Side-chain swaps in a nanobody against ADP-ribosylation/crystallin J1

The target is bacterial ADP-ribosylation/crystallin J1: MNTKTLYRPVGPRELKLIEESGWKAFPPRLPEQPIFYPVMNEEYAIQIARDWNVAASGSGFVTRFDVDAEFLIRYGEQVVGGNVHRELWVPAEELEEFNRHIVGSIEVTQSFFPSPEGAEQQSPGQATKERSPGEEVKDG

The starting nanobody, numbered sequentially rather than by an antibody scheme: QVQLQESGGGLVQAGGSLRLSCVASGRTISDDLAVWFRQAPGKERKFVAAILGGSTFYAESVKGRFTISRDNAKNTVHLQMNSLKPEDTAVYYCHSERRYRGESYWGKGTQVTVSS

In silico complex, binder last:
Amino acid sequence: MNTKTLYRPVGPRELKLIEESGWKAFPPRLPEQPIFYPVMNEEYAIQIARDWNVAASGSGFVTRFDVDAEFLIRYGEQVVGGNVHRELWVPAEELEEFNRHIVGSIEVTQSFFPSPEGAEQQSPGQATKERSPGEEVKDG
Amino acid sequence: QVQLQESGGGLVQAGGSLRLSCVASGRTISDDLAVWFRQAPGKERKFVAAILGGSTFYAESVKGRFTISRDNAKNTVHLQMNSLKPEDTAVYYCHSERRYRGESYWGKGTQVTVSS
């Protein structure tokens, strides 16, 4: 079976739900977050986890997982900025099926926490802290 | 703050066409992921199409019949719907978000009814 490696930046609450799944599945989307965004390279996931998840949720984690490459043909690669900013757009109603095509376990490859001296120096841009795209399902 | 207003819905015979528009106010959404969803009576909201920059993505059920586009000068997203079928009958919602920024908005929806 051919697989494709994907990444997803997550906050601590989503990470806990992944752990509770036995490291096998991403949690369902909340209604206000109707698209699941796995990214295609670790550098992009690191940028989000370090720069957004830490500020929004107190910590950020990069997850890595492999997916059946034949299943992924249904999703086109989306380039959404510079060359490193490549991702897939998975509608929330398709996430349960997407999870069934994950091969092996979801792994944490990077972890980010606030610096003792400059915890608030990382800025998430102009976005509010009302919601996090990587933290959802039960955390709100 | 940001408001999204859909228009262009209505009653159309099967095989016909409609063009939906979603106009944003409050800020420019040219850098947002814009998405059309639809919800038939008694069913869950379902993805239709998405656009960001030059990238588009479509639900399988609408490929080849629907086209999403945007007019950044008018801060507007469109959905051209051709070859409409009764199963396309739904309220169509515009959604706009800055990915990984915690900022998203939904429109109020526009009714599309396709009669056989």

Every structure and binding effect described here is a computed prediction, not a measurement.

1. Does the Leu52Thr mutant outperform the starting design? No, it is predicted to bind far worse. Leu52, in the binder's CDR2 loop, rests against target Val80 and Trp89, and with threonine no reliable pose emerges. A smaller, more polar side chain probably covers this hydrophobic patch poorly.

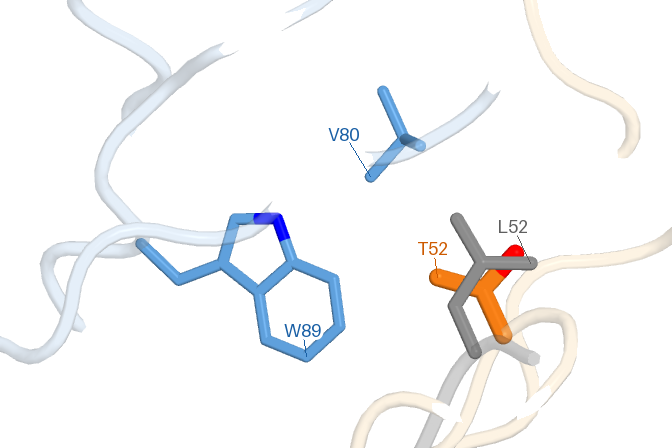
Leu52Thr, with the old side chain in gray, the new one in orange, and target Val80 and Trp89 in blue. In every panel, a dashed line is a polar contact in that particular model; the text goes by what most predictions agree on, which may be fewer bonds.

2. Is Glu97Met a gain, a loss or neutral for binding? A large predicted loss. Glu97, in the binder's CDR3, lies against target Tyr37 and hydrogen-bonds to it. Methionine is a poor hydrogen-bond partner, which may be why this mutant cannot be placed with confidence.

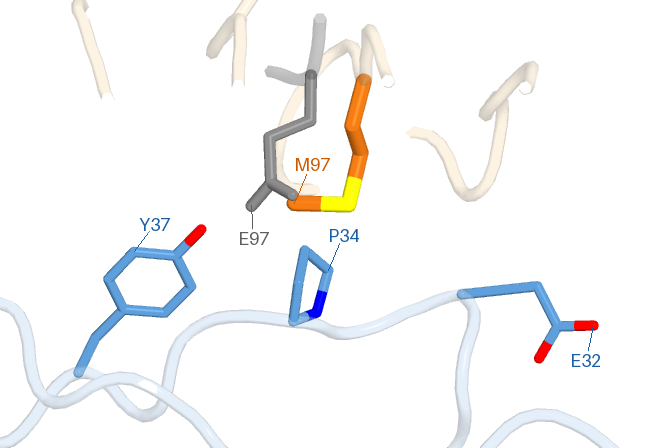
Glu97Met beside target Glu32, Pro34 and Tyr37.

3. Is Ser55Ala likely to hurt the interaction? Yes, it is expected to hurt badly. At this CDR2 position, alanine still touches target Gln78 and Trp89 but loses serine's hydrogen bond to Gln78, suggesting that the hydroxyl matters.

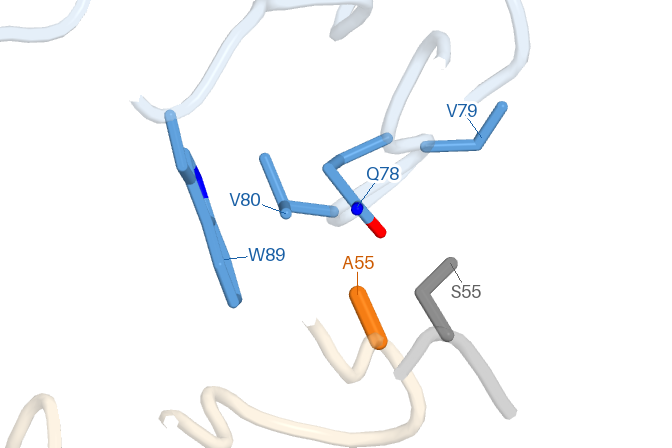
Ser55Ala with target Gln78, Val79, Val80 and Trp89.

4. What word describes the effect of Ser55Glu on binding? Decline, and the predicted drop is steep. No convincing pose remains. Glutamate can accept hydrogen bonds, but is probably too long or too charged for serine's place beside target Gln78 and Trp89.

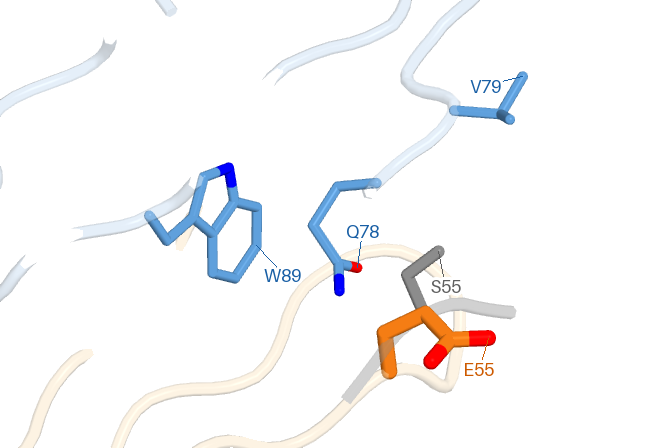
Ser55Glu near target Gln78, Val79 and Trp89.

5. Does Thr56Ile strengthen or weaken the complex? It strengthens the modelled complex and is carried forward in the best design so far. Isoleucine is more hydrophobic than threonine, but both only graze target Gln78 and Trp89 from CDR2, so the contacts do not explain the gain.

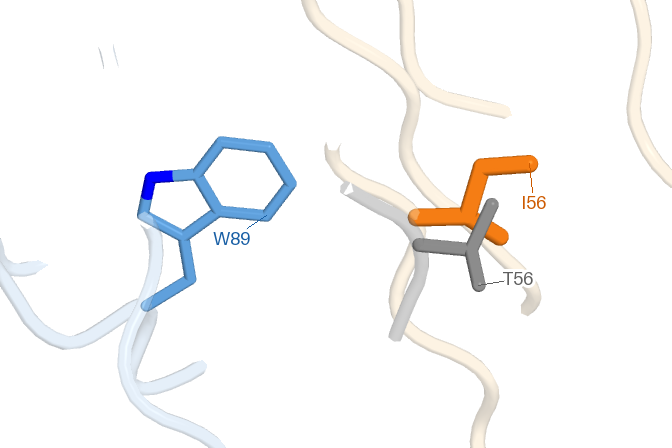
Thr56Ile beside target Trp89.

6. Does Glu97Ser undermine what the best design so far does well? Yes, it severely undermines predicted binding. Serine seems too short to reach target Tyr37 properly, and glutamate's hydrogen bond is lost. Binder Ser104 also stops packing against target Glu32.

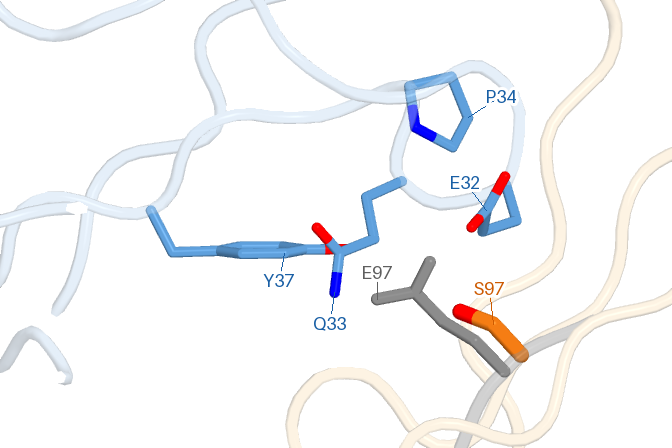
Glu97Ser with target Glu32, Gln33, Pro34 and Tyr37.

7. Does the mutant combining Ser55Tyr and Arg99Lys outperform the best design so far? No, its computed binding is far worse, and its pose is uncertain. Binder Ser55 hydrogen-bonds to target Gln78 and the Val79 backbone, while Arg99 in CDR3 leans on target Tyr37 and forms a salt bridge with Glu87. Tyrosine may crowd the first site, and lysine lacks arginine's flat head group, but their effects cannot be separated.

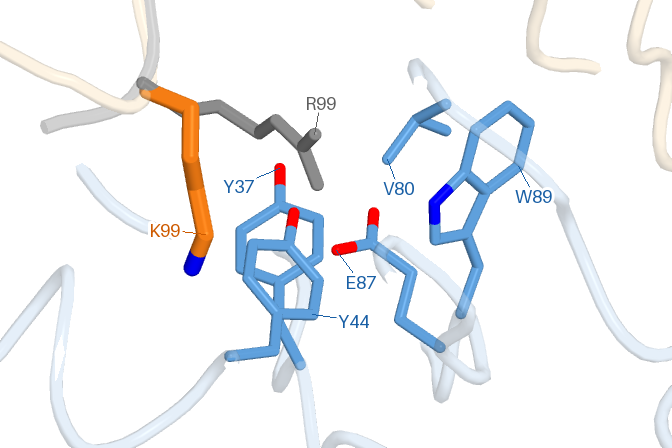
Arg99Lys, overlaid on the earlier design's pose, with target Tyr37, Tyr44 and Glu87.

8. Is Phe57Val a gain, a loss or neutral? A loss in predicted binding. Phe57 in CDR2 spans target Tyr75, Trp89 and Pro91, whereas valine meets Gln78 and Trp89, so shorter reach may be the cost. Elsewhere, binder Arg99 gains contact with target Val80, but binder Tyr100 and Ser104 lose their packing against target Trp52 and Glu32, respectively.

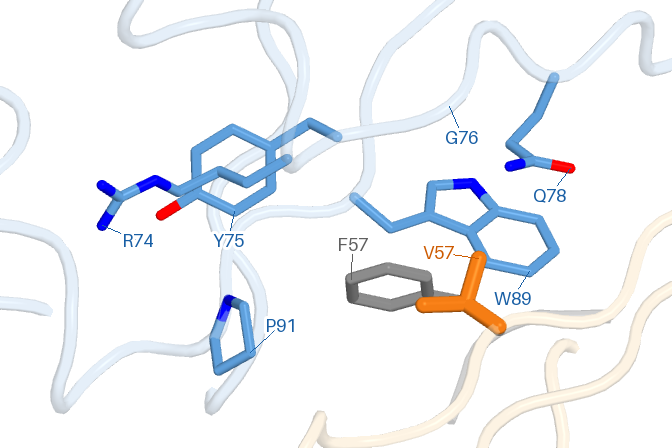
Phe57Val among target Tyr75, Gln78, Trp89 and Pro91.

9. Is Tyr100Pro likely to hurt the interaction? Yes, it is predicted to. Tyr100 in CDR3 contacts target Ile48, Trp52 and Val137, while proline meets Tyr44 and Ile48. Binder Val35 takes over from Phe47 against target Ile35. A hydrogen bond forms from binder Arg45 to the target backbone at Pro31, but those to target Val79 and Glu32 disappear. Such scattered changes suggest that rigid proline alters how the nanobody sits.

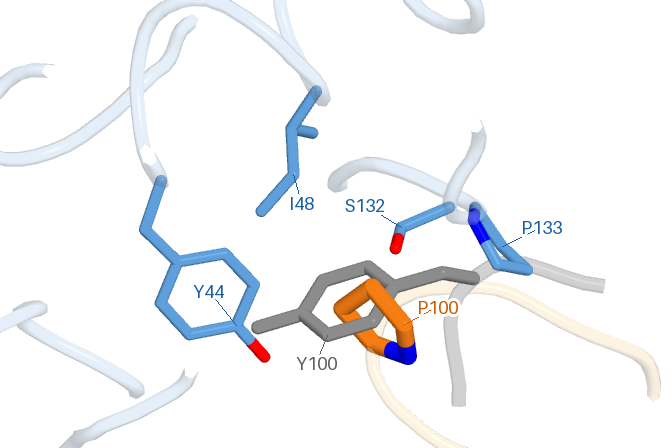
Tyr100Pro, with the old binder overlaid on the new pose, near target Tyr44 and Ile48.

10. What word sums up the effect of Tyr100Asp? Decline, a large one in computed binding, with no dependable pose. A small, charged aspartate is probably a poor substitute for an aromatic ring against hydrophobic target Ile48, Trp52 and Val137.

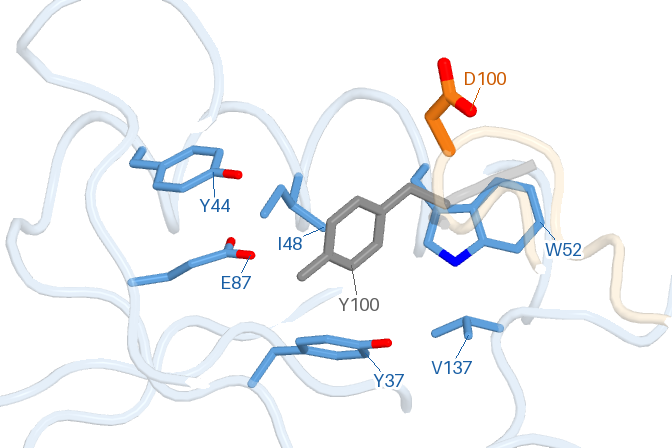
Tyr100Asp, overlaid on the earlier design's pose, with target Ile48, Trp52 and Val137.

11. Do His95Gln and Arg99Asn together strengthen or weaken the complex? They greatly weaken the predicted complex and leave its arrangement unclear. The binder's CDR3 gives up both the histidine ring that rests on target Pro34 and the positive charge that pairs with target Glu87. Either swap, or both, could be responsible.

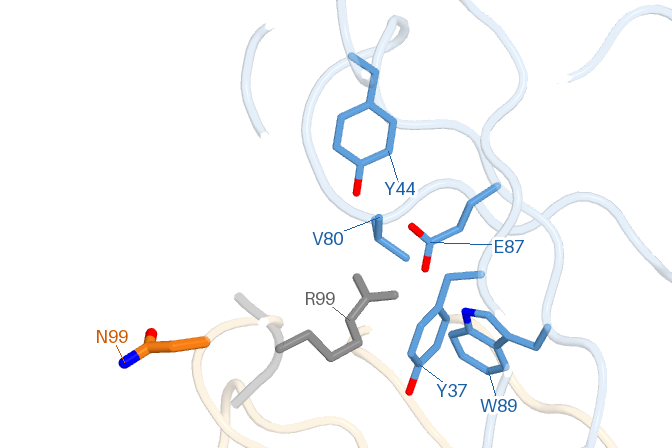
Arg99Asn, overlaid on the earlier design's pose, with target Tyr37, Val80 and Glu87.

12. Does Arg99Tyr undermine the best design so far? Yes, predicted binding falls sharply, and no reliable pose is found. Tyrosine could in principle lie against target Tyr37 as arginine does, but it cannot form the salt bridge with Glu87. Arginine's charge and shape may both count.

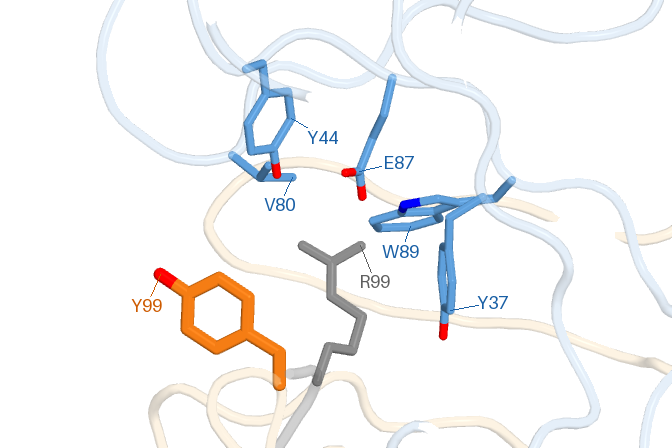
Arg99Tyr, overlaid on the earlier design's pose, with target Tyr37, Glu87 and Trp89.

13. Does the mutant carrying Phe57Arg and Ser104Gly outperform the best design so far? Yes, it is predicted to bind better, and both swaps are kept. Unlike valine, binder Arg57 still reaches target Tyr75 as well as Trp89, and it adds a hydrogen bond to the Trp89 backbone. Gly104 in CDR3 gives up serine's hydrogen bond to the target Glu32 backbone and hardly touches that residue. Binder Arg99 gains a hydrogen bond to target Tyr44 and packing against Val80 and Glu87, while binder Tyr100 leaves target Trp52. Neither swap can be credited alone.

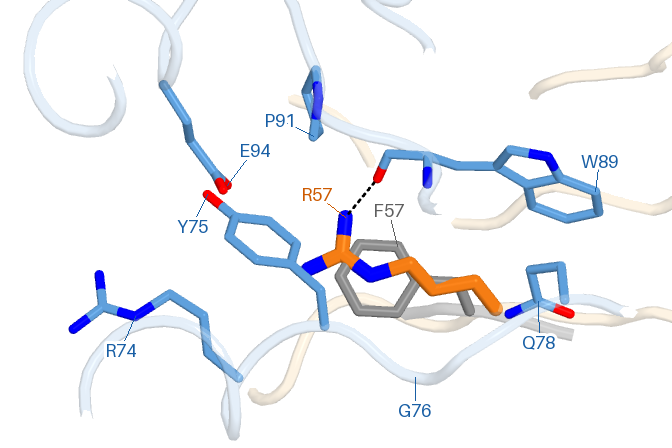
Phe57Arg among target Arg74, Tyr75, Trp89 and Pro91.

14. Is Leu33Arg a gain, a loss or neutral? A predicted loss. Arginine at this CDR1 position keeps leucine's contacts with target Ile35, Tyr37 and Trp89 and adds a salt bridge with Glu87. Binder Val35, His95 and Arg99 also gain contacts. However, binder Glu97 and Arg99 both lose their hold on target Tyr37, which seems to outweigh the additions.

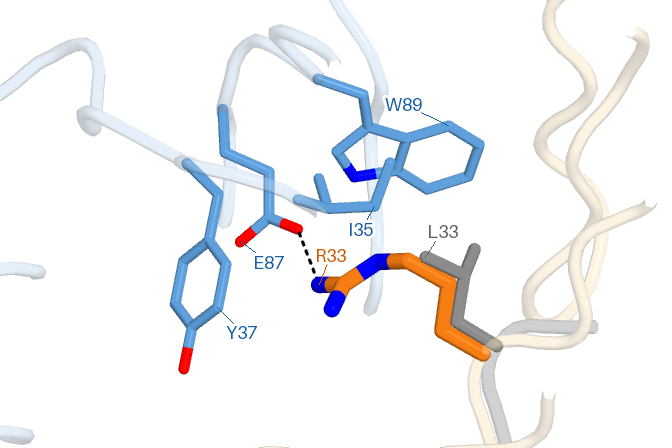
Leu33Arg with target Ile35, Tyr37, Glu87 and Trp89.

15. Is Leu52Tyr likely to hurt the interaction? No, it is expected to help, and it joins the best design so far. Tyrosine meets the same target residues as leucine, Val80 and Trp89, although a hydrogen bond from the binder's Ile56 backbone to target Gln78 is lost. The broad ring may cover the patch better, which fits the poor result with small threonine.

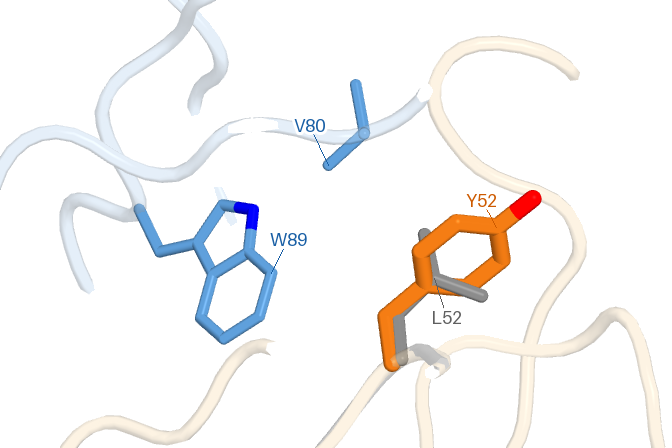
Leu52Tyr beside target Val80 and Trp89.

16. What word describes the binding consequence of Ile56Leu? None, as predicted binding is about the same, so Ile56 stays. Where isoleucine only brushes target Gln78 and Trp89, Leu56 hydrogen-bonds to Gln78 through its own backbone, with no evident benefit.

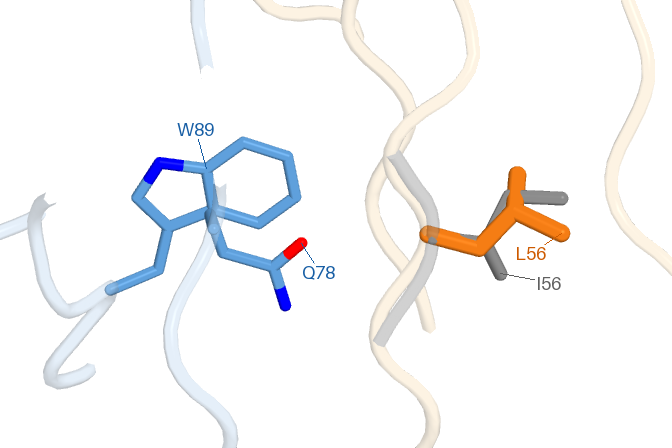
Ile56Leu near target Gln78 and Trp89.

The best design overall carries Leu52Tyr, Thr56Ile, Phe57Arg and Ser104Gly. It has a confidently modelled interface and is predicted to bind far better than the starting nanobody.

Its sequence is: QVQLQESGGGLVQAGGSLRLSCVASGRTISDDLAVWFRQAPGKERKFVAAIYGGSIRYAESVKGRFTISRDNAKNTVHLQMNSLKPEDTAVYYCHSERRYRGEGYWGKGTQVTVSS

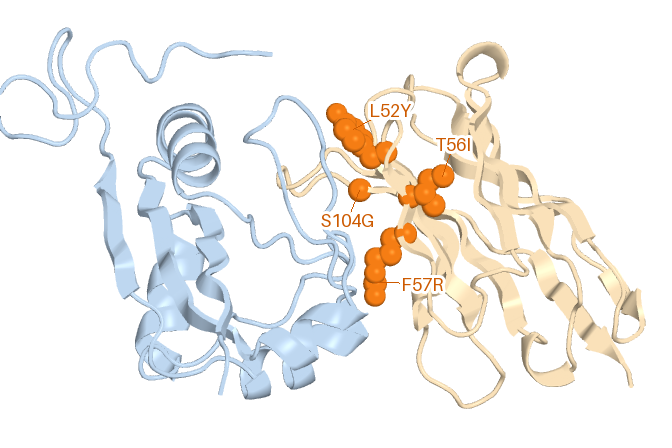
The whole final complex, with the target in pale blue, the binder in pale orange and the side chains that differ from the start as orange spheres.

What does this target want from a binder? Around target Val80 and Trp89, the predictions favor broad, largely hydrophobic cover from binder Leu33 and Tyr52, with a small hydrogen-bonding serine at 55 and isoleucine or leucine at 56. Binder position 57 appears to need enough length to span target Tyr75 and Trp89, and arginine does best, though it is tested only alongside Gly104.

Around target Tyr37 and Glu87, the predictions favor binder Glu97 for its hydrogen bond and Arg99 for its packing and salt bridge, with aromatic Tyr100 against target Ile48. The rings of binder Phe37, His95 and Trp106 meet target Pro34, and binder Phe47 meets target Ile35 and Pro91, though none of these four is swapped alone. The predictions disfavor smaller side chains at binder positions 52 and 57, proline or aspartate at 100, the tested replacements for Ser55, Glu97 and Arg99, and a new salt bridge that comes at the cost of contacts with target Tyr37.